The target is an IS66 family transposase from Lacrimispora: MAKERSDDLKVAGCWSHARRRFAEIVKASEKNGPSTPGQKVAAEAVKRIAAIYHVDHMYEKSSDEERLDHRKNSVKPLVDAYFEWVKEYASKTGLDKSSKLAGALNYSLHQKQFLRVFLEDPEIPLDNNDAERSVR

The starting binder is a nanobody, numbered sequentially along its chain: QVQLVESGGGLVQAGGSLRLSCAASGYTSSIFLMGWYRQAPGKERELVAGIFLDYGSTYYADSVKGRFTISRDNAKNTVYLQMNSLKPEDTAVYYCAADVLTYTIKRYWGQGTQVTVSS

This is the structural model for those sequences.
């Protein structure tokens, strides 16, 4: 609530920000792909977010009613699984709390309520590249 | 480097069935998503169906739900699209796609296979 007023909703529901936190960790790997345990965890997060994008975008040209139905029946299970997965890794005792990985996991957990808003509102895009540039 | 080879396209009468296959080769261990797209003349390419290889979850466009089924073999290298109750509006070139994650996501495309549904 207060954060929405202070940030003019720029942070709310932006899956591109959540994905970027992990993508930066994956991008730091060798060109042969993730090699460290932390890079592999970040890669899994990137794959999970890509799945959410892919499924949601199948219906982006559909009616609002069809999009909402699709979001509740097909997208929501992926979103729920994502947050359960993130919660599991963020709570591991071996996780360095100062690491970029811990920061990326905790960003998603702290923003969970805003990241889930699109599931209830077909007008809210998942891939909101204009979220930081637009007052909607 | 991933190569995708589609097969199974052809001419079929409305109400008929076809089964498309897509065999992946090369660096297949990093593929996490495979799917089918189609493009009719004068239209944009559209996603038809997808399968997430790690989870086995499948997804369909509304226009094909209940008629088309995507599946894969146990080896994860081949995906299939079973197309039943075909309609003339299903006429298109069908493309297989695979998404690979290394340090970035890259999508590979097959050459396409023509499906023509006559009334």

All structures and outcomes here are computed predictions, and none has been measured.

## Design 1

Q: The binder's F52, in CDR2, rests on target A51 and H54, while T102 in CDR3 only grazes target V26, K31, G33 and P34. What do F52I and T102R do?

A: The pair is predicted to bind far better and becomes the working design. I52 keeps A51 and trades H54 for target L78, so a branched side chain may suit this hydrophobic spot. R102 makes only light contact here, though later models show it hydrogen bonding to the target's K31 backbone. Either mutation could be responsible.

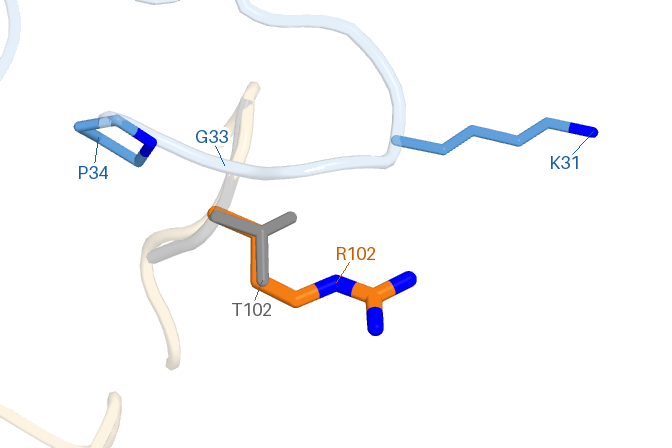
T102R near target K31, G33 and P34, with the old side chain gray, the new one orange and target residues blue. These views use one predicted model apiece and draw its polar contacts as dashes; the text follows the consensus of the predictions, so the two can differ.

## Design 2

Q: M34 in CDR1 has no steady target contact, and L101 in CDR3 lies against target A43, V46 and K47. How do M34S and L101M fare?

A: Predicted binding improves, and both are kept. M101 adds target V26 to leucine's contacts, plausibly through its longer, flexible chain. S34 makes no steady contact either, but an indirect effect remains possible.

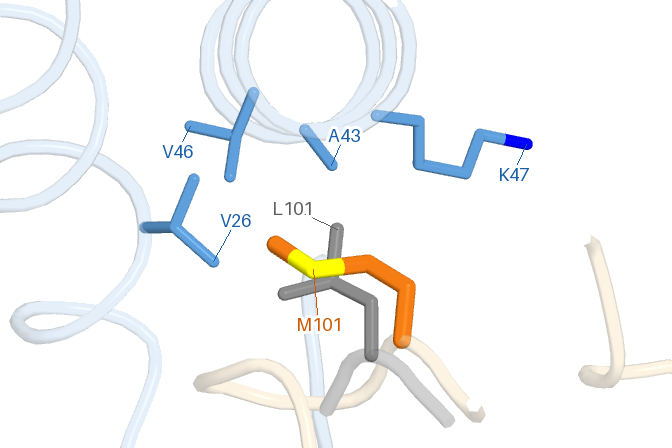
L101M with target V26, A43, V46 and K47.

## Design 3

Q: In CDR2, D54 forms a salt bridge with target K47, close to the like-charged target E44. The binder's Y59 hydrogen bonds to target H54 and leans on H54, V55 and M58. What follows from D54Q and Y59E?

A: This design is predicted to bind far worse, and no reliable pose emerges. Glutamine cannot form the salt bridge, and glutamate would bring charge to a largely nonpolar patch. Either could be costly.

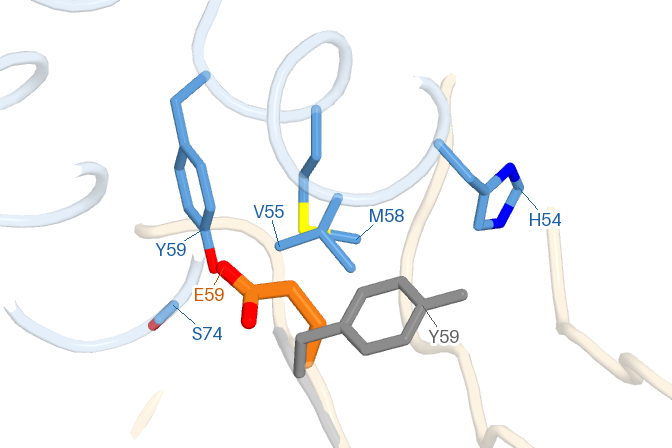
Y59E laid onto the earlier pose, with target H54, V55, M58, Y59 and S74.

## Design 4

Q: The binder's D54 pairs with target K47, and M101 spans target V26, A43, V46 and K47. What about D54K with M101I?

A: The model expects much worse binding and cannot place the binder confidently. Lysine could pair with target E44, but it would also repel K47, which may matter more. The shorter isoleucine may contribute to the loss.

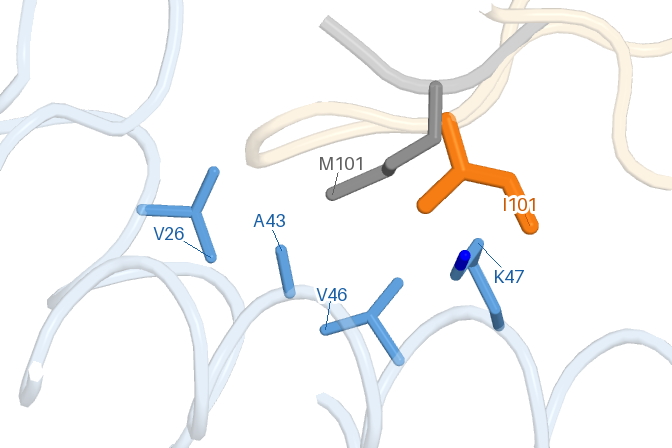
M101I laid onto the earlier pose, with target V26, A43, V46 and K47.

## Design 5

Q: The binder's Y59 covers target H54, V55 and M58, and R102 hydrogen bonds to the target's K31 backbone. How do Y59D and R102S compare?

A: They are predicted to bind far worse, with the pose left uncertain. Serine is probably too short for arginine's bond, and a second acid at position 59 again suggests that the patch resists negative charge.

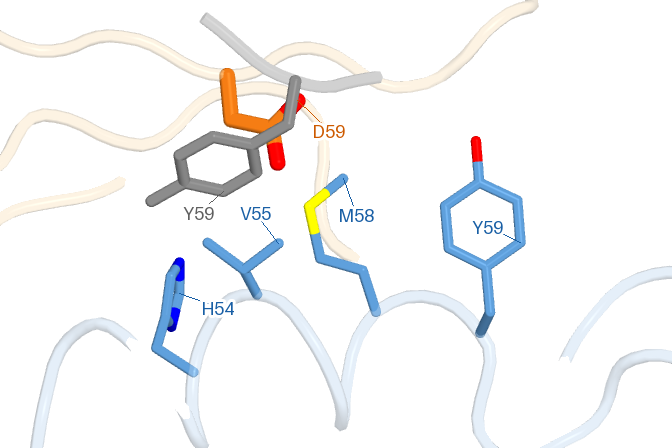
Y59D with target H54, V55, M58 and Y59.

## Design 6

Q: G50 in CDR2 just brushes target M58, and I105 in CDR3 sits against target V46. What happens with G50L and I105V?

A: The result is predicted to bind better and becomes the working design. L50 settles against target H54 and V55, while V105 hardly reaches V46. Target H54 also gains a hydrogen bond from the binder's D99 and loses contact with framework L47. Leucine probably fills space that glycine left empty.

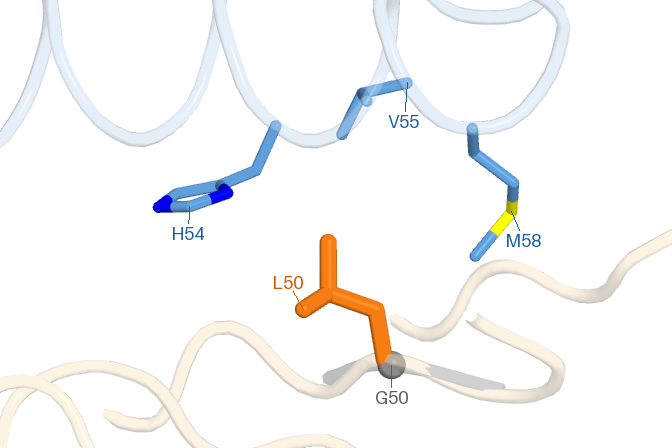
G50L with target H54, V55 and M58.

## Design 7

Q: F32 in CDR1 lies on target K47 and A50, and Y55 in CDR2 both rests on and hydrogen bonds to target R48. What do F32G and Y55F do?

A: Far worse binding is predicted, in a different pose. G32 skims target M58, and F55 moves onto target A50 and H54. Losing the ring at 32 may remove an anchor, although the hydroxyl at 55 disappears too.

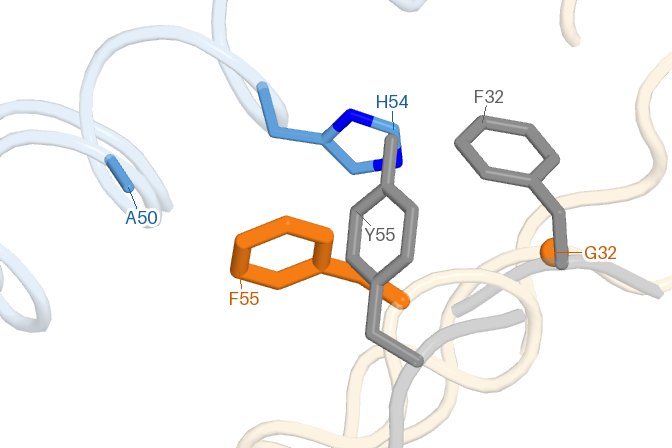
Y55F and F32G with target A50 and H54, the old binder laid onto the new pose.

## Design 8

Q: L33 in CDR1 contacts target A51 and H54, and Y103 in CDR3 contacts target E30 and K31. What comes of L33G and Y103H?

A: The pair is predicted to bind much worse. The pose shifts, leaving G33 only grazing target H54 and H103 grazing target R20. Binder L50 loses target V55, I52 loses L78, and R102 loses its backbone bond. The two larger side chains may help hold the binder in register.

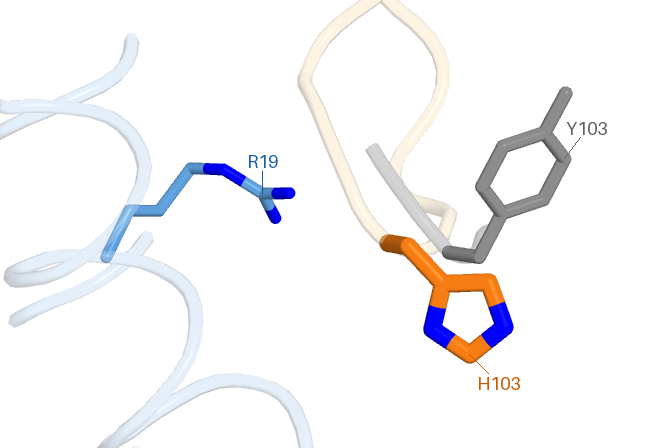
Y103H with target R19, the old binder laid onto the new pose.

## Design 9

Q: The binder's L50 touches target H54 and V55, and M101 touches target V26, A43, V46 and K47. How does reverting both, with L50G and M101L, turn out?

A: It is predicted to bind worse. G50 only brushes target M58, and L101 keeps just A43 and K47. At target H54, the binder's L47 contact returns and the D99 bond vanishes. This reversal of design 6's changes suggests that L50 organizes the area.

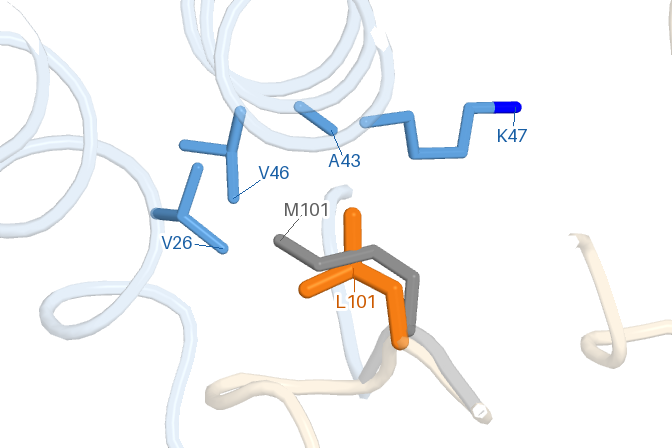
M101L with target V26, A43, V46 and K47.

## Design 10

Q: The binder's I52 meets target A51 and L78, and its Y59 meets target V55, M58 and S74. What is the effect of I52N and Y59T?

A: Predicted binding is about the same, and the working design stays. N52 scarcely touches A51, while T59 keeps V55 and M58. Binder L50 loses target V55, but Y55 gains a possibly compensating hydrogen bond to target E44. Position 59 apparently can do without a ring, so the earlier acids may have suffered from their charge or their partner mutations.

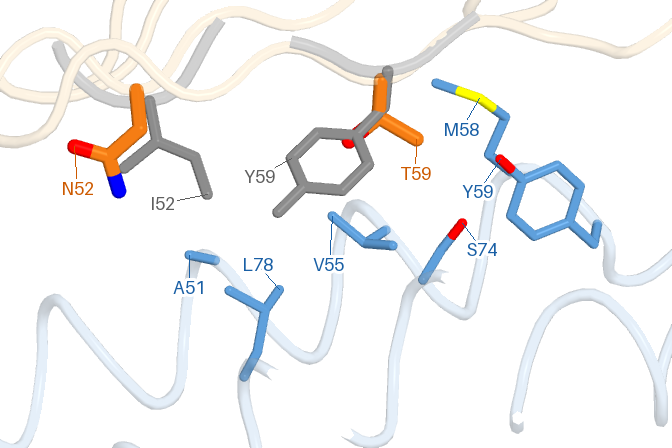
Y59T and I52N with target A51, V55, M58, Y59, S74 and L78.

## Design 11

Q: M101 reaches target V26, A43, V46 and K47, while R102 bonds to the target's K31 backbone. What do M101E and R102F bring?

A: They are predicted to bind worse. E101 retains only A43 and K47, F102 lies against K31, and binder Y103 picks up target K27. Phenylalanine's ring cannot donate arginine's hydrogen bond, and glutamate is probably a poor match for the valines.

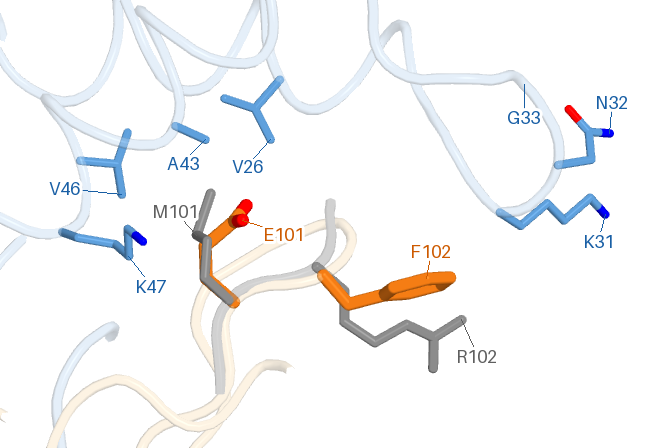
M101E and R102F with target V26, K31, N32, G33, A43, V46 and K47.

## Design 12

Q: The binder's F32 rests on target K47 and A50, and R107 in CDR3 lightly touches target H54. How do F32L and R107K fare?

A: The model predicts worse binding, in another pose. L32 moves to target M58, and K107 makes a backbone hydrogen bond with target Y59 and another hydrogen bond with S74. Both replacements of F32 so far accompany a changed pose, suggesting that its ring helps orient the binder.

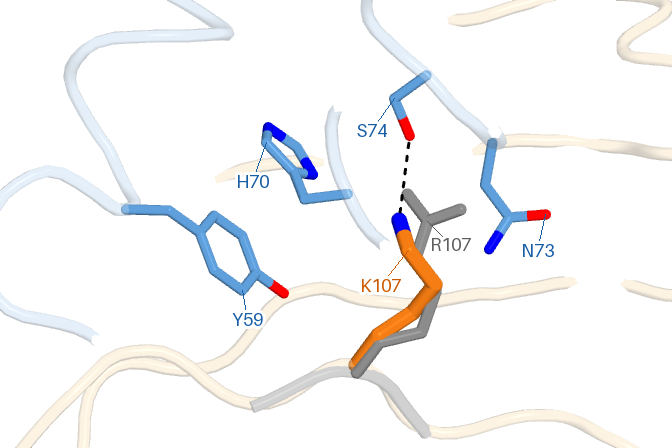
R107K with target Y59, H70, N73 and S74, the old binder laid onto the new pose.

## Design 13

Q: The binder's Y55 lies along and hydrogen bonds to target R48, while R107 grazes target H54. What about Y55D and R107Y?

A: This pair is predicted to bind far worse and has no dependable pose. Aspartate might pair with R48, but it would add negative charge beside binder D54 and near target E44. The ring at 107 could also interfere.

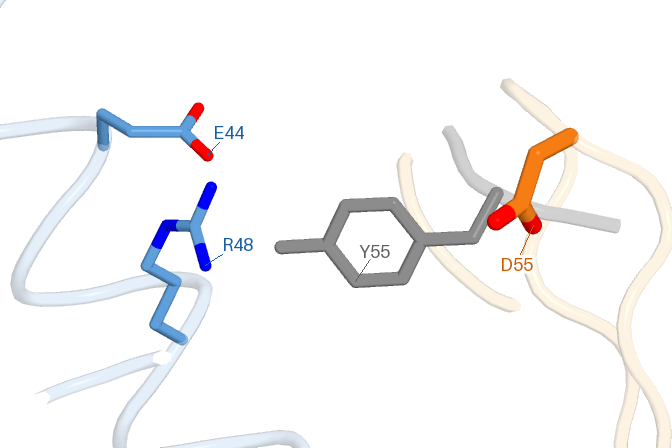
Y55D laid onto the earlier pose, with target E44 and R48.

## Design 14

Q: The binder's L33 sits on target A51 and H54, and V105 scarcely meets target V46. What follows from L33V and V105A?

A: Predicted binding is far worse, with no trustworthy placement. Valine may fall short of the surface that leucine covers, though the contacts do not readily explain so large a loss from two small trims.

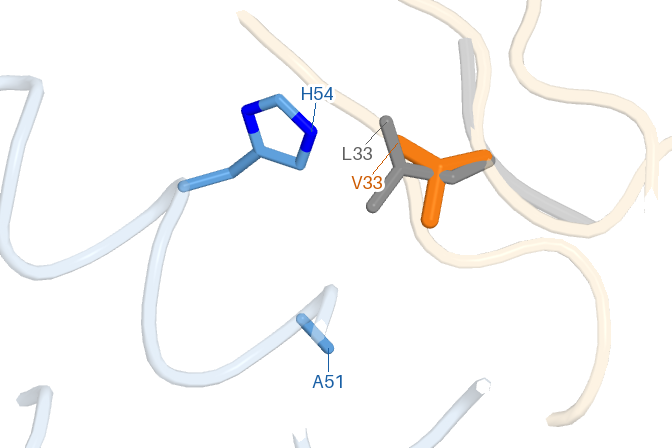
L33V laid onto the earlier pose, with target A51 and H54.

## Design 15

Q: The binder's F32 covers target K47 and A50, and Y103 lies against target E30 and K31. What happens with F32E and Y103H?

A: Binding is again predicted to be far worse, and the pose is unresolved. Any attraction between glutamate and K47 seems unable to make up for replacing both rings. Y103H appears only alongside CDR1 mutations, so its own cost is unknown.

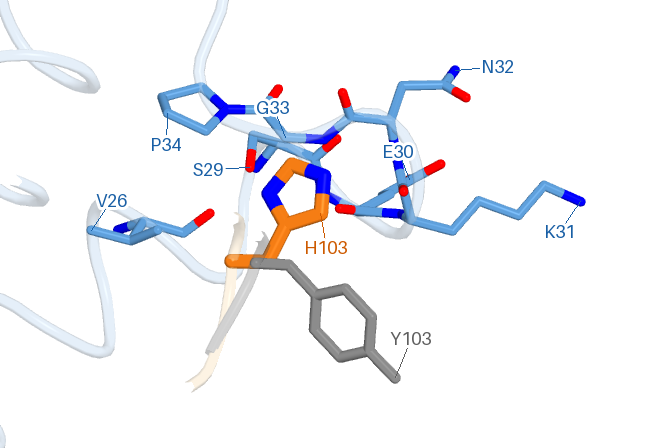
Y103H laid onto the earlier pose, with target V26 and S29 through P34.

## Design 16

Q: The binder's Y55 engages target R48, and M101 contacts target V26, A43, V46 and K47. How do Y55L and M101L compare?

A: They are predicted to bind about equally well, so the working design stays. L55 leaves R48 and brushes target L78, L101 keeps A43 and K47, and binder Y103 gains target K27. Neither the R48 bond nor methionine's reach seems essential. That points toward F32G in design 7 and L50G in design 9, and leaves the source of design 2's gain uncertain.

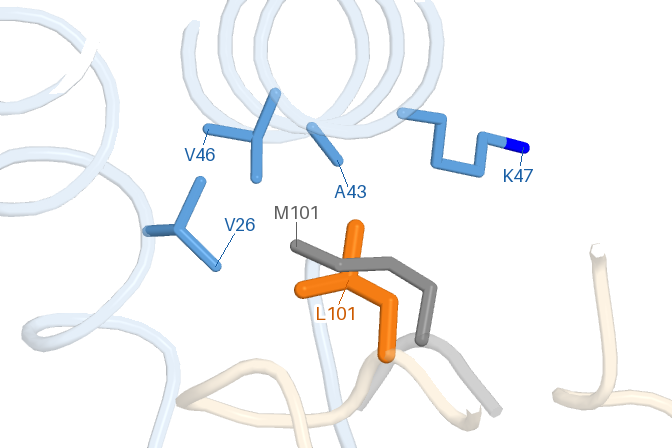
M101L with target V26, A43, V46 and K47.

## What the target wants

Design 6 is the best overall and is predicted to bind far better than the start, with a confidently modelled interface. It carries M34S, G50L, F52I, L101M, T102R and I105V.

Its sequence is: QVQLVESGGGLVQAGGSLRLSCAASGYTSSIFLSGWYRQAPGKERELVALIILDYGSTYYADSVKGRFTISRDNAKNTVYLQMNSLKPEDTAVYYCAADVMRYTVKRYWGQGTQVTVSS

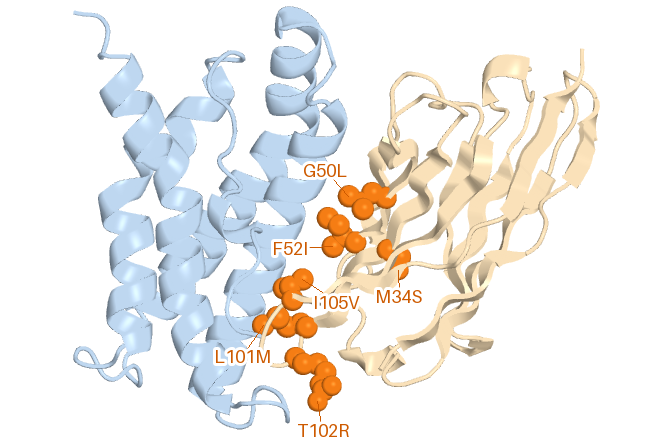
The final complex, with the target pale blue, the binder pale orange and side chains changed from the start as orange spheres.

Because mutations come in pairs, each preference is an inference. The predictions favor nonpolar coverage of the target helix from K47 to M58: an aromatic F32 over K47 and A50, L33 over A51 and H54, and L50 over H54 and V55. Around this core, they favor an acidic binder D54 opposite target K47, and R102 and Y103 against the target's K31 loop.

Other binder positions are more forgiving. Methionine or leucine serves at 101, tyrosine or leucine at 55, and asparagine at 52 is tolerated together with threonine at 59. The predictions argue against shrinking 32, 33 or 50, removing the acid at 54, replacing R102, or putting acids at 32, 55, 59 or 101, even where a target lysine or arginine lies close by.